Designing a minibinder against a DUF2513 domain-containing protein

The surface the binder covers lies toward the C-terminal end of the target, a DUF2513 domain-containing protein from Bacillota. It takes in a polar helical stretch and a final helix and tail rich in leucine and lysine. The binder has 91 residues. All structures and binding effects described here come from computation, and none has been measured.

Target sequence: MKLNINCVRDTLIALENMSSLEDGLTPKYLSIEDFENNQNTSKYSKKEIVYTLKKLKEGGLIIANFQYADNELYMATITELTYEGHQYLETISNSKIFDMAMNKLDELGSGVTLDILKALCTKLLKEKLGL

Starting binder sequence: QSFDEYRKEFQERKGVNFEEYSEEELEESSAQVGLKPISEVDFSSKEEAEEYMEEFREAFLAAKHLLSDEEKEKVFARMALAEKKFKRANQ

Predicted complex (target, then binder):
């Protein structure tokens, strides 16, 4: 299964929006169903949402736990973006820059990693700033 | 936090005020090769100039955690230059 960078961005946005502490003290635990119902991520299949969340966890961008029983996903809890996750989302959040990055990656035709997407968005942002 | 708030904090920390610099000083402080975006902007067009400056602010907010203080200084000098050109063109 191939990383979908639109799903990456939409999932990070959805998590940022949903991960509020209700009274500032109690963390909100999110499920896969919360992402299936979120306006930013409901267009993706459950399979694609789960794959993206697992890759974001492996990349250190989110706090999440996935538990399996009998080769089936038994429980998933997602809580928040990590410090690096917030910074990563900031880097890819500008929609014009992200769209430009998407177009360049489509031209390359290669598989995309989280690091490649970040590097390209960083380059485009610095070019926009004249750096 | 907004672009203006980050600039104010930077200016207080460094003891500078980019608004007090001349355009020549700002061009020197923002020195770069191929700064075509500012030279291509019609600052007498209020819509075009405001769009340029807003896109510049948005790019900074997305990049701020990636920038050194030296890079931030160039960015803030460049925005101050754009603001002066806009003010002059729309007096």
């Amino acid at each position: 299964m191939k990383l979908n960078i639109n799903c990456v961005r939409d999932t990070l946005i959805a998590l940022e929006n949903m991960s509020s502490l209700e009274d500032g003290l109690t963390p909100k635990y999110l499920s896969i169903e919360d992402f299936e119902n979120n306006q930013n991520t409901s267009k993706y299949s459950k399979k694609e949402i789960v794959y993206t969340l697992k890759k974001l966890k492996e990349g250190g961008l989110i706090i999440a736990n996935f538990q399996y029983a009998d080769n089936e996903l038994y429980m998933a809890t997602i809580t928040e973006l990590t410090y690096e996750g917030h910074q990563y989302l900031e880097t890819i959040s500008n929609s014009k820059i992200f769209d430009m990055a998407m177009n360049k990656l489509d031209e390359l035709g290669s598989g995309v990693t989280l690091d490649i997407l970040k590097a390209l968005c960083t380059k485009l942002l610095k070019e926009k700033l004249g750096l | 936090q907004s672009f203006d708030e980050y600039r104010k904090e930077f200016q207080e920390r460094k003891g500078v005020n980019f608004e007090e610099y001349s355009e020549e000083e700002l061009e020197e402080s923002s020195a770069q090769v191929g700064l075509k975006p500012i030279s291509e902007v019609d600052f007498s067009s209020k819509e075009e100039a405001e769009e340029y400056m807003e896109e510049f602010r948005e790019a900074f907010l997305a990049a701020k955690h990636l920038l050194s203080d030296e890079e931030k200084e160039k960015v803030f000098a460049r925005m101050a230059l754009a603001e002066k050109k806009f003010k002059r063109a729309n007096q």

In each round a script mutates the parent sequence, meaning the best design up to that point, and the variant is compared with that parent. Mutations are always in the binder.

What happens with E to I at position 55 and L to F at position 67?

Prediction: The variant scores far below the parent sequence, which is kept. Binder E55, in the fourth helix, forms salt bridges with target K96 and K128, while L67, in the following loop, rests against target K126 and L131. Isoleucine removes a charge and phenylalanine adds bulk. The variant cannot be placed reliably on the target, so its contacts are unknown, and this round does not separate the mutations.

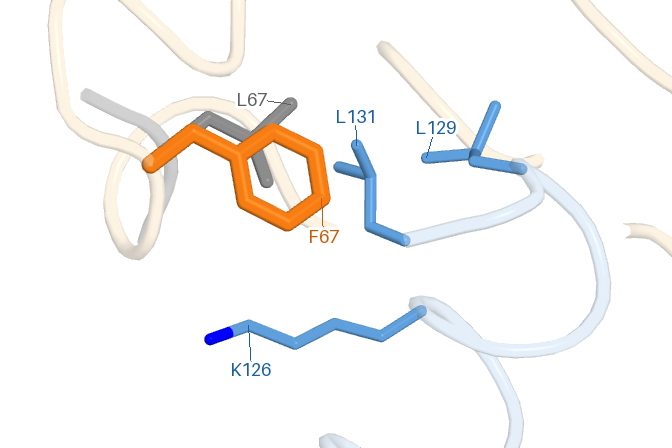
L to F at position 67 near target K126, L129 and L131, with the old side chain gray, the new one orange and target residues blue. The close-ups each come from a single predicted structure, whose polar contacts are dashed; a bond that most other predictions lack is treated as absent in the text.

How does the binder respond to E to F at position 71?

Prediction: Computed binding goes down sharply, and the parent stays. E71, in the binder's fifth helix, pairs with target K126 and touches L131. Phenylalanine still reaches L131 but cannot form the salt bridge. Binder L67 and K74 also lose target L131, and V75 loses L129, suggesting that the ring unsettles the fit around the target's tail.

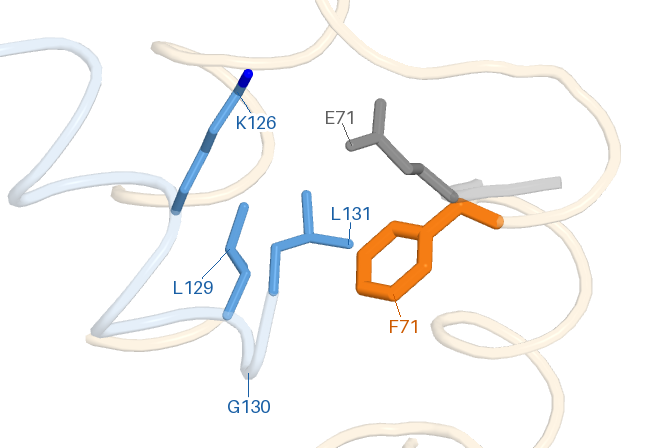
E to F at position 71, with target K126, L129, G130 and L131.

What about A to P at position 63, L to F at position 67 and E to L at position 71?

Prediction: This combination is a much poorer predicted binder and is dropped. Binder A63 lies against target L125 from within the fourth helix, where proline could disturb backbone hydrogen bonding. Leucine at 71 has no charge to offer target K126, and position 67 grows larger. No dependable model of the complex emerges to show which matters most.

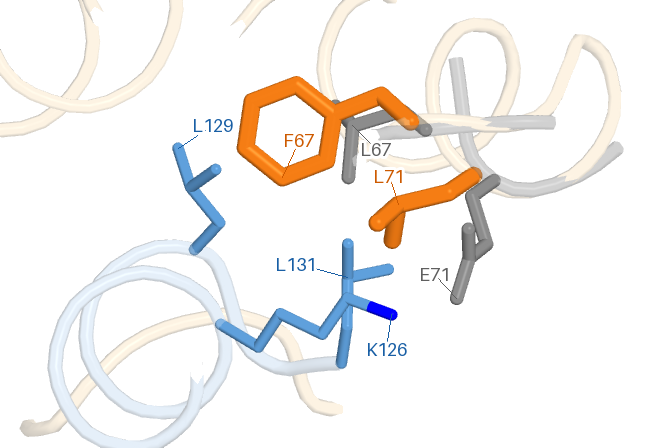
L to F at position 67 and E to L at position 71, laid onto the parent's pose beside target K126, L129 and L131.

What comes of F to Y at position 56 and H to N at position 65?

Prediction: The pair outperforms the parent in silico and becomes the new parent sequence. Tyrosine, in the fourth helix, keeps phenylalanine's contact with target L129 and adds a hydrogen bond to its backbone. In the loop, H65 hydrogen bonds to target E90, T91 and the backbone of Q87. The smaller asparagine bonds to Q87 and E90 and gives up T91, which binder L66 now touches. Either the added backbone bond or the rearranged loop could account for the gain.

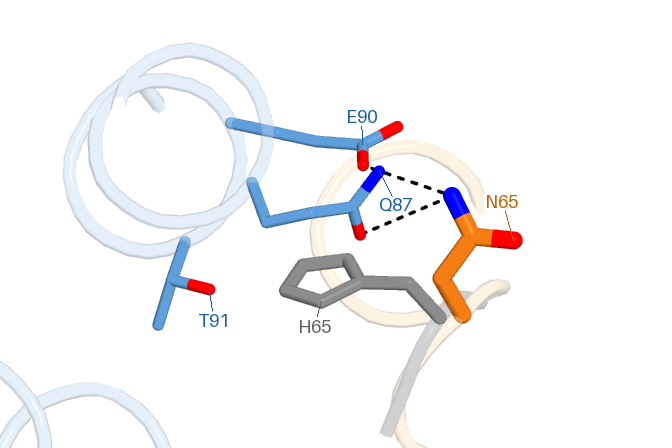
H to N at position 65, with target Q87, E90 and T91.

How do E to Y at position 55, Y to P at position 56 and L to H at position 67 fare?

Prediction: The variant is predicted to bind far worse, so the parent stands. It gives up the acid facing target K96 and K128, swaps the tyrosine on target L129 for a residue that tends to break helices, and puts a polar ring where leucine meets target L131. Any of these could be costly, but its position on the target is too uncertain to tell.

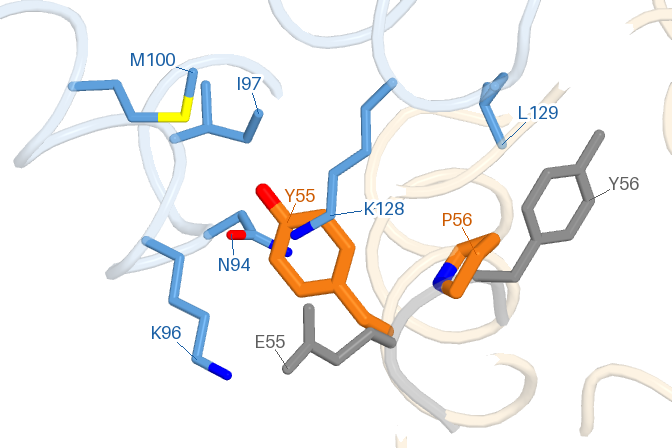
E to Y at position 55 and Y to P at position 56, laid onto the parent's pose near target K96, K128 and L129.

What follows from Q to E at position 32, Y to R at position 56 and R to K at position 57?

Prediction: It underperforms heavily in silico and is not kept. Binder Q32, in the third helix, hydrogen bonds to the backbone of target K128, whereas glutamate, lacking a side-chain donor, only grazes G130. R56 still touches target L129 but loses the backbone bond. Binder E55 also stops nestling against target K96. Neither residue at 57 makes lasting contact, so positions 32 and 56 are the likelier causes.

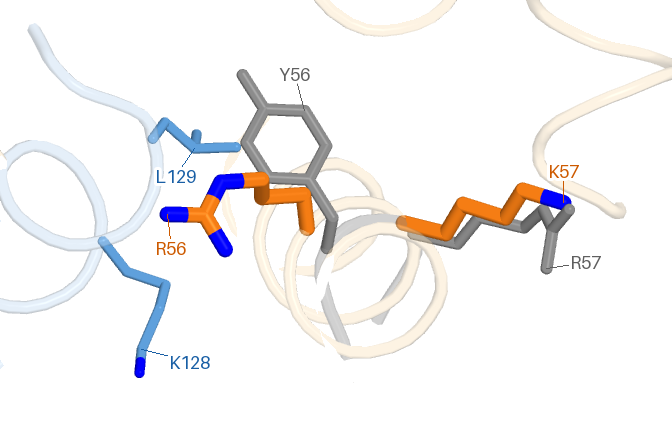
Y to R at position 56 and R to K at position 57, with target K128 and L129.

And Y to R at position 56 by itself?

Prediction: Alone, it scores far below the parent, which remains in place. Arginine here touches target K128 and L129 and hydrogen bonds to the backbone of K128 instead of L129. Binder E55 again loses its close fit against target K96. A backbone bond is evidently not enough: a flexible, positive side chain beside a target lysine probably substitutes poorly for an aromatic ring against leucine.

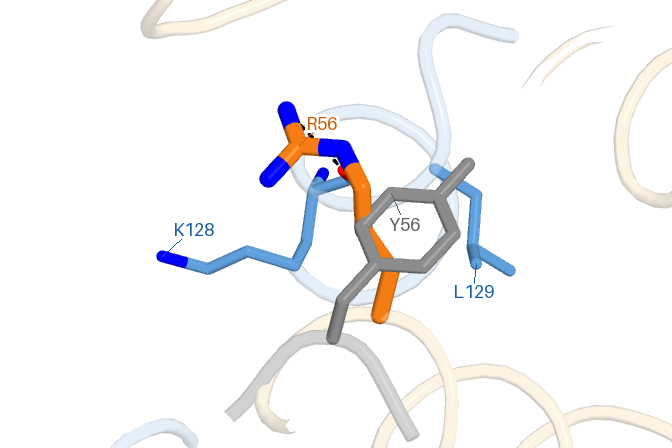
Y to R at position 56, with target K128 and L129.

What is the effect of E to K at position 55 and E to A at position 71?

Prediction: Computed binding falls steeply, and both mutations are discarded. Binder K55 abandons the salt bridges to target K96 and K128 and brings its own positive charge near K96. A71 keeps contact with target L131 but cannot pair with K126. Lost attraction and new repulsion plausibly explain the fall, though each mutation's share is unknown.

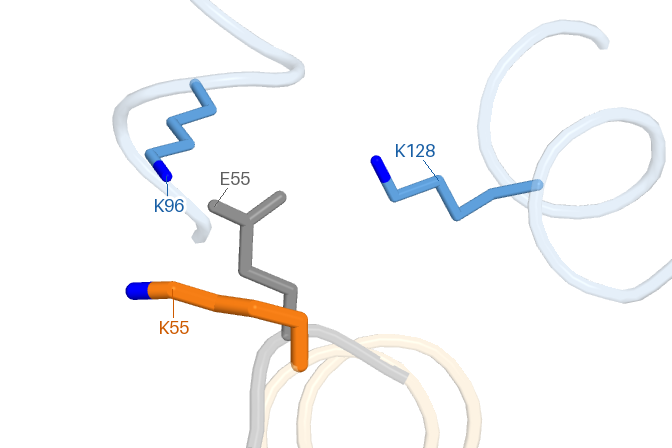
E to K at position 55, with target K96 and K128.

Where do E to P at position 55, Y to M at position 56 and A to I at position 59 lead?

Prediction: They give a poorer predicted binder, and the parent is retained. P55 has no lasting hold on the target, and M56 touches target L129 without a hydrogen bond. In the same helix, I59 keeps alanine's contacts with target K128 and L129 and adds L125, which binder A62 loses. Binder A31 gains target G130 and L131, and the backbones of binder Q32 and target G130 hydrogen bond. These gains may partly offset the lost polar contacts.

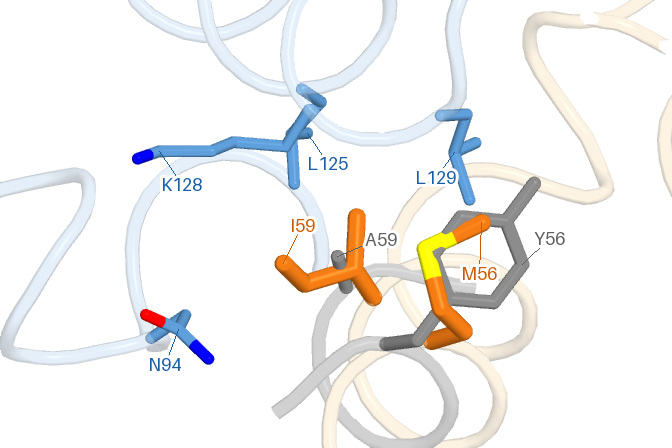
A to I at position 59 and Y to M at position 56, with target N94, L125, K128 and L129.

What does L to F at position 67 do on its own?

Prediction: The binder is predicted to bind much worse, and leucine stays. The parent's leucine fits against target K126 and L131, but with phenylalanine no trustworthy binding arrangement is found. Both are hydrophobic, so size or shape is the likely problem. This mutation may also have been enough to spoil the first and third rounds.

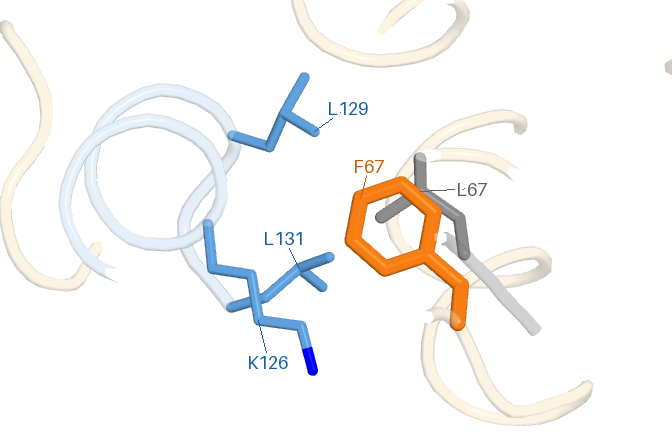
L to F at position 67, with target K126, L129 and L131.

How about Q to R at position 32 and V to Y at position 75?

Prediction: The pair scores well below the parent, a large loss, and is set aside. R32 loses glutamine's bond to the backbone of target K128 and finds no stable partner. In the fifth helix, valine meets target L129 and L131, but tyrosine meets only L129. Binder Y56 also loses its bond to L129, and binder E71 loses target K126 and L131. Crowding by the ring would fit these losses, although it is not tested alone.

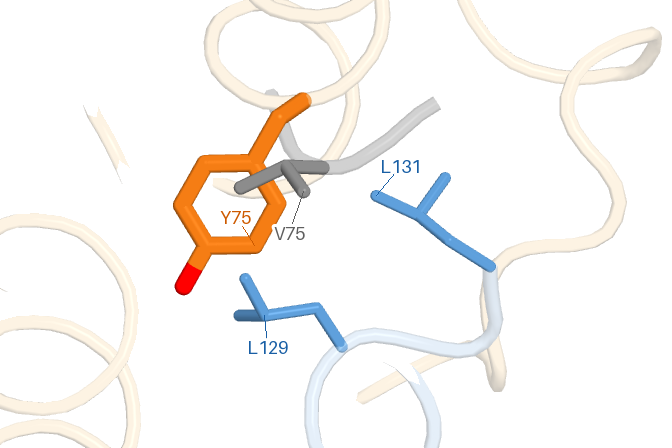
V to Y at position 75, with target L129 and L131.

What changes with N to Y at position 65?

Prediction: Computed binding drops a long way, so asparagine is kept. Tyrosine lies against target Q87 and E90 without the hydrogen bonds that asparagine makes to them. Since the original histidine also forms hydrogen bonds here, this loop position seems to need well-placed polar atoms more than added surface.

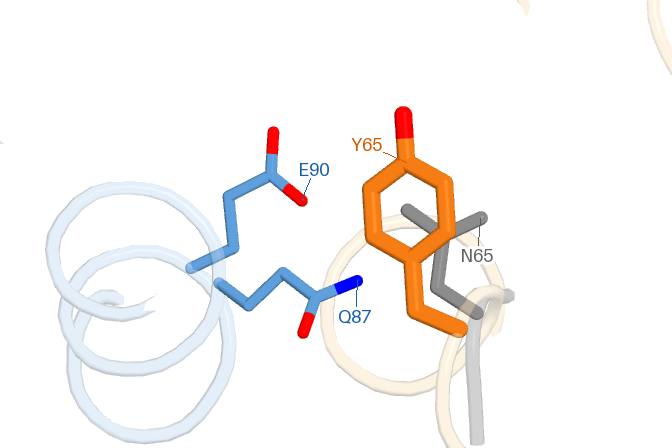
N to Y at position 65, with target Q87 and E90.

What results from A to N at position 62, L to N at position 66 and R to L at position 78?

Prediction: The variant is a better predicted binder and takes over as the parent sequence. N62, in the fourth helix, keeps alanine's contact with target L125 and adds hydrogen bonds to S93, N94 and the backbone of E90. In the loop, N66 still touches target T122 and turns leucine's contact with T91 into a hydrogen bond. Position 78, in the fifth helix, only brushes the target before and after. Binder E55 loses its close fit against target K96 but keeps its salt bridges. Amides suit this polar patch and probably drive the gain, though no mutation is isolated.

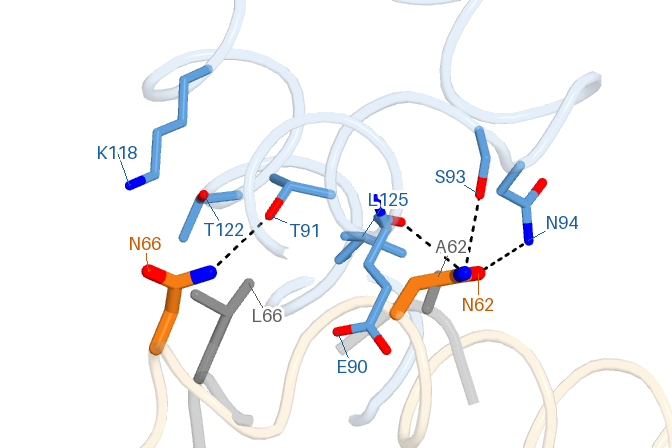
A to N at position 62 and L to N at position 66, with target E90, T91, S93, N94, T122 and L125.

How does P to Q at position 37 turn out?

Prediction: It scores above the parent and is carried forward. Proline, in the binder's third helix, only skims target G130, while glutamine hydrogen bonds to the backbone of target E127. A bond also appears between the backbones of binder G34 and target G130. The amide's reach, perhaps with a less constrained backbone, seems to help this helix settle against the target's tail.

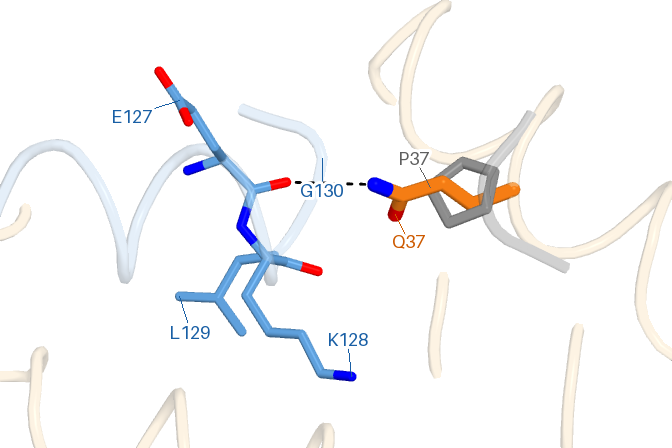
P to Q at position 37, with target E127, K128, L129 and G130.

What happens with K to L at position 64?

Prediction: The mutation underperforms by a wide margin in silico and is left behind. Binder K64, at the end of the fourth helix, forms a salt bridge with target E90, which leucine cannot do. The variant has no reliably modelled placement, so the importance of that charge pair is an inference from the parent's structure.

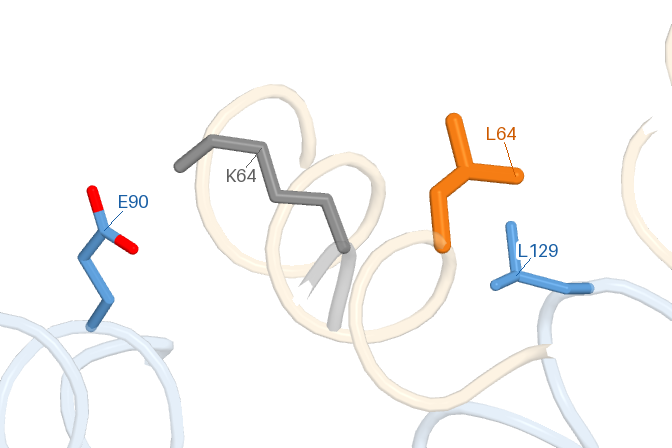
K to L at position 64, laid onto the parent's pose with target E90 and L129.

How do Y to M at position 56, N to M at position 62 and L to P at position 78 compare?

Prediction: Together they are predicted to bind far worse, and the parent holds. M56 touches target K128 in place of tyrosine's contact and bond with L129. M62 lies against target N94 and L125 but loses the bonds to E90, S93 and N94. P78 has no persistent contact and may distort its helix. The missing hydrogen bonds are a plausible cause, but the effects cannot be separated.

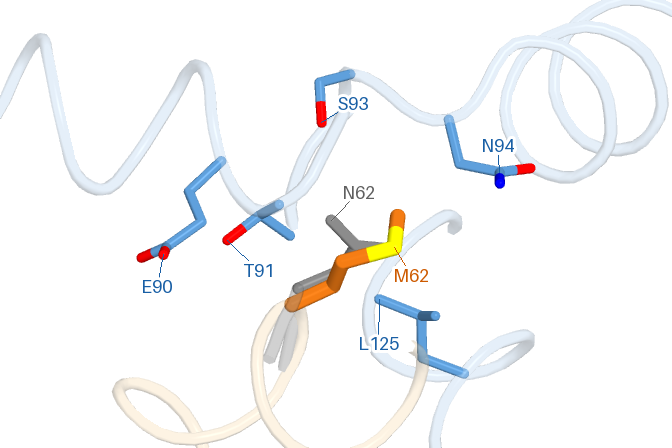
N to M at position 62, with target E90, T91, S93, N94 and L125.

What about E to M at position 71 and V to M at position 75?

Prediction: This is a much poorer predicted binder, so neither mutation is adopted. M75 preserves valine's contacts with target L129 and L131, but M71 loses the salt bridge to target K126 and hardly reaches L131. Farther away, binder V33 and G34 lose target G130, and Q37 loses E127. As with phenylalanine and alanine at 71, the drop accompanies a lost charge pair, and here the target's tail may also shift.

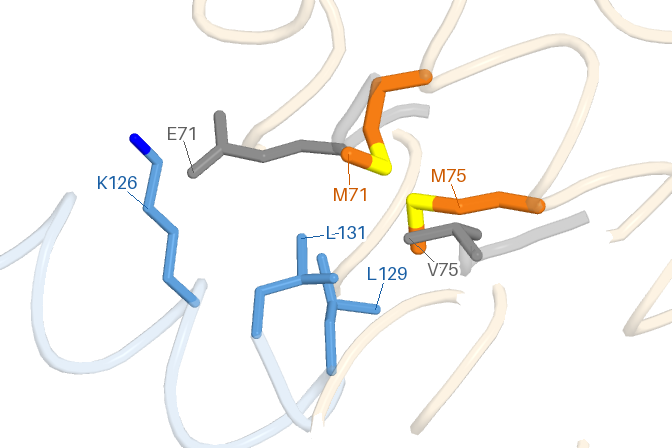
V to M at position 75 and E to M at position 71, with target K126, L129 and L131.

What comes of A to S at position 59 and L to M at position 78?

Prediction: Computed binding is about the same, and the parent is kept. Serine, nearly as small as alanine, makes the same contacts with target K128 and L129. Methionine lightly brushes target L129, G130 and L131, where leucine brushes only L129. Little changes at the interface, consistent with the even result.

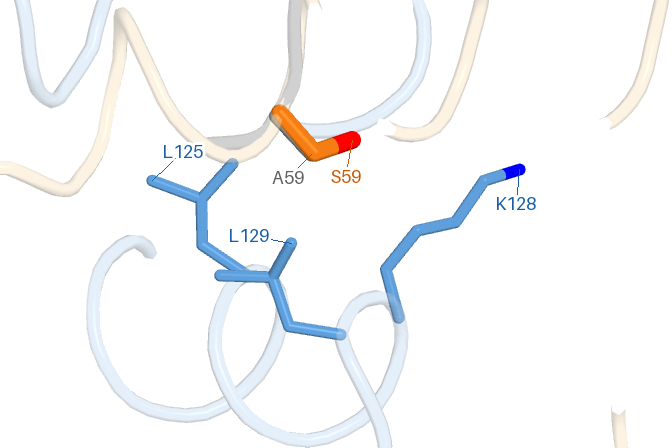
A to S at position 59 and L to M at position 78, with target L125, K128 and L129.

The best design overall comes from the fourteenth round and carries Q37, Y56, N62, N65, N66 and L78 in place of the starting residues. It is predicted to bind far better than the starting binder, and its interface is modelled with confidence.

Final binder sequence: QSFDEYRKEFQERKGVNFEEYSEEELEESSAQVGLKQISEVDFSSKEEAEEYMEEYREAFLNAKNNLSDEEKEKVFALMALAEKKFKRANQ

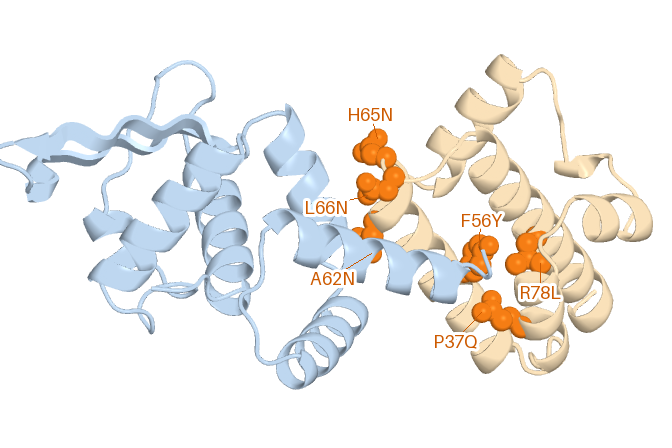
The final complex, with the target pale blue, the binder pale orange and side chains that differ from the start as orange spheres.

So what does this target want from a binder? The predictions favor complementary charges: binder E55 facing target K96 and K128, E71 facing K126, and K64 facing E90. They favor compact hydrogen-bonding side chains against the polar stretch from target Q87 to N94, supplied by asparagines at binder positions 62, 65 and 66, although these arrive only alongside other mutations.

Around target L125, L129 and L131, the predictions favor modest hydrophobic residues: alanine at binder positions 59 and 63, leucine at 67 and valine at 75. Serine appears tolerable at 59, and position 78 seems peripheral. The exposed backbone near the target's tail is best met by tyrosine at 56, which covers L129 and bonds to it, and by glutamine at 37, which bonds to E127.

The predictions argue against removing or reversing the paired charges, against arginine at 56, and against large aromatic rings at 65, 67, 71 and probably 75. Every variant that introduces proline into the fourth or fifth helix is also predicted to bind worse, though always in company with other mutations.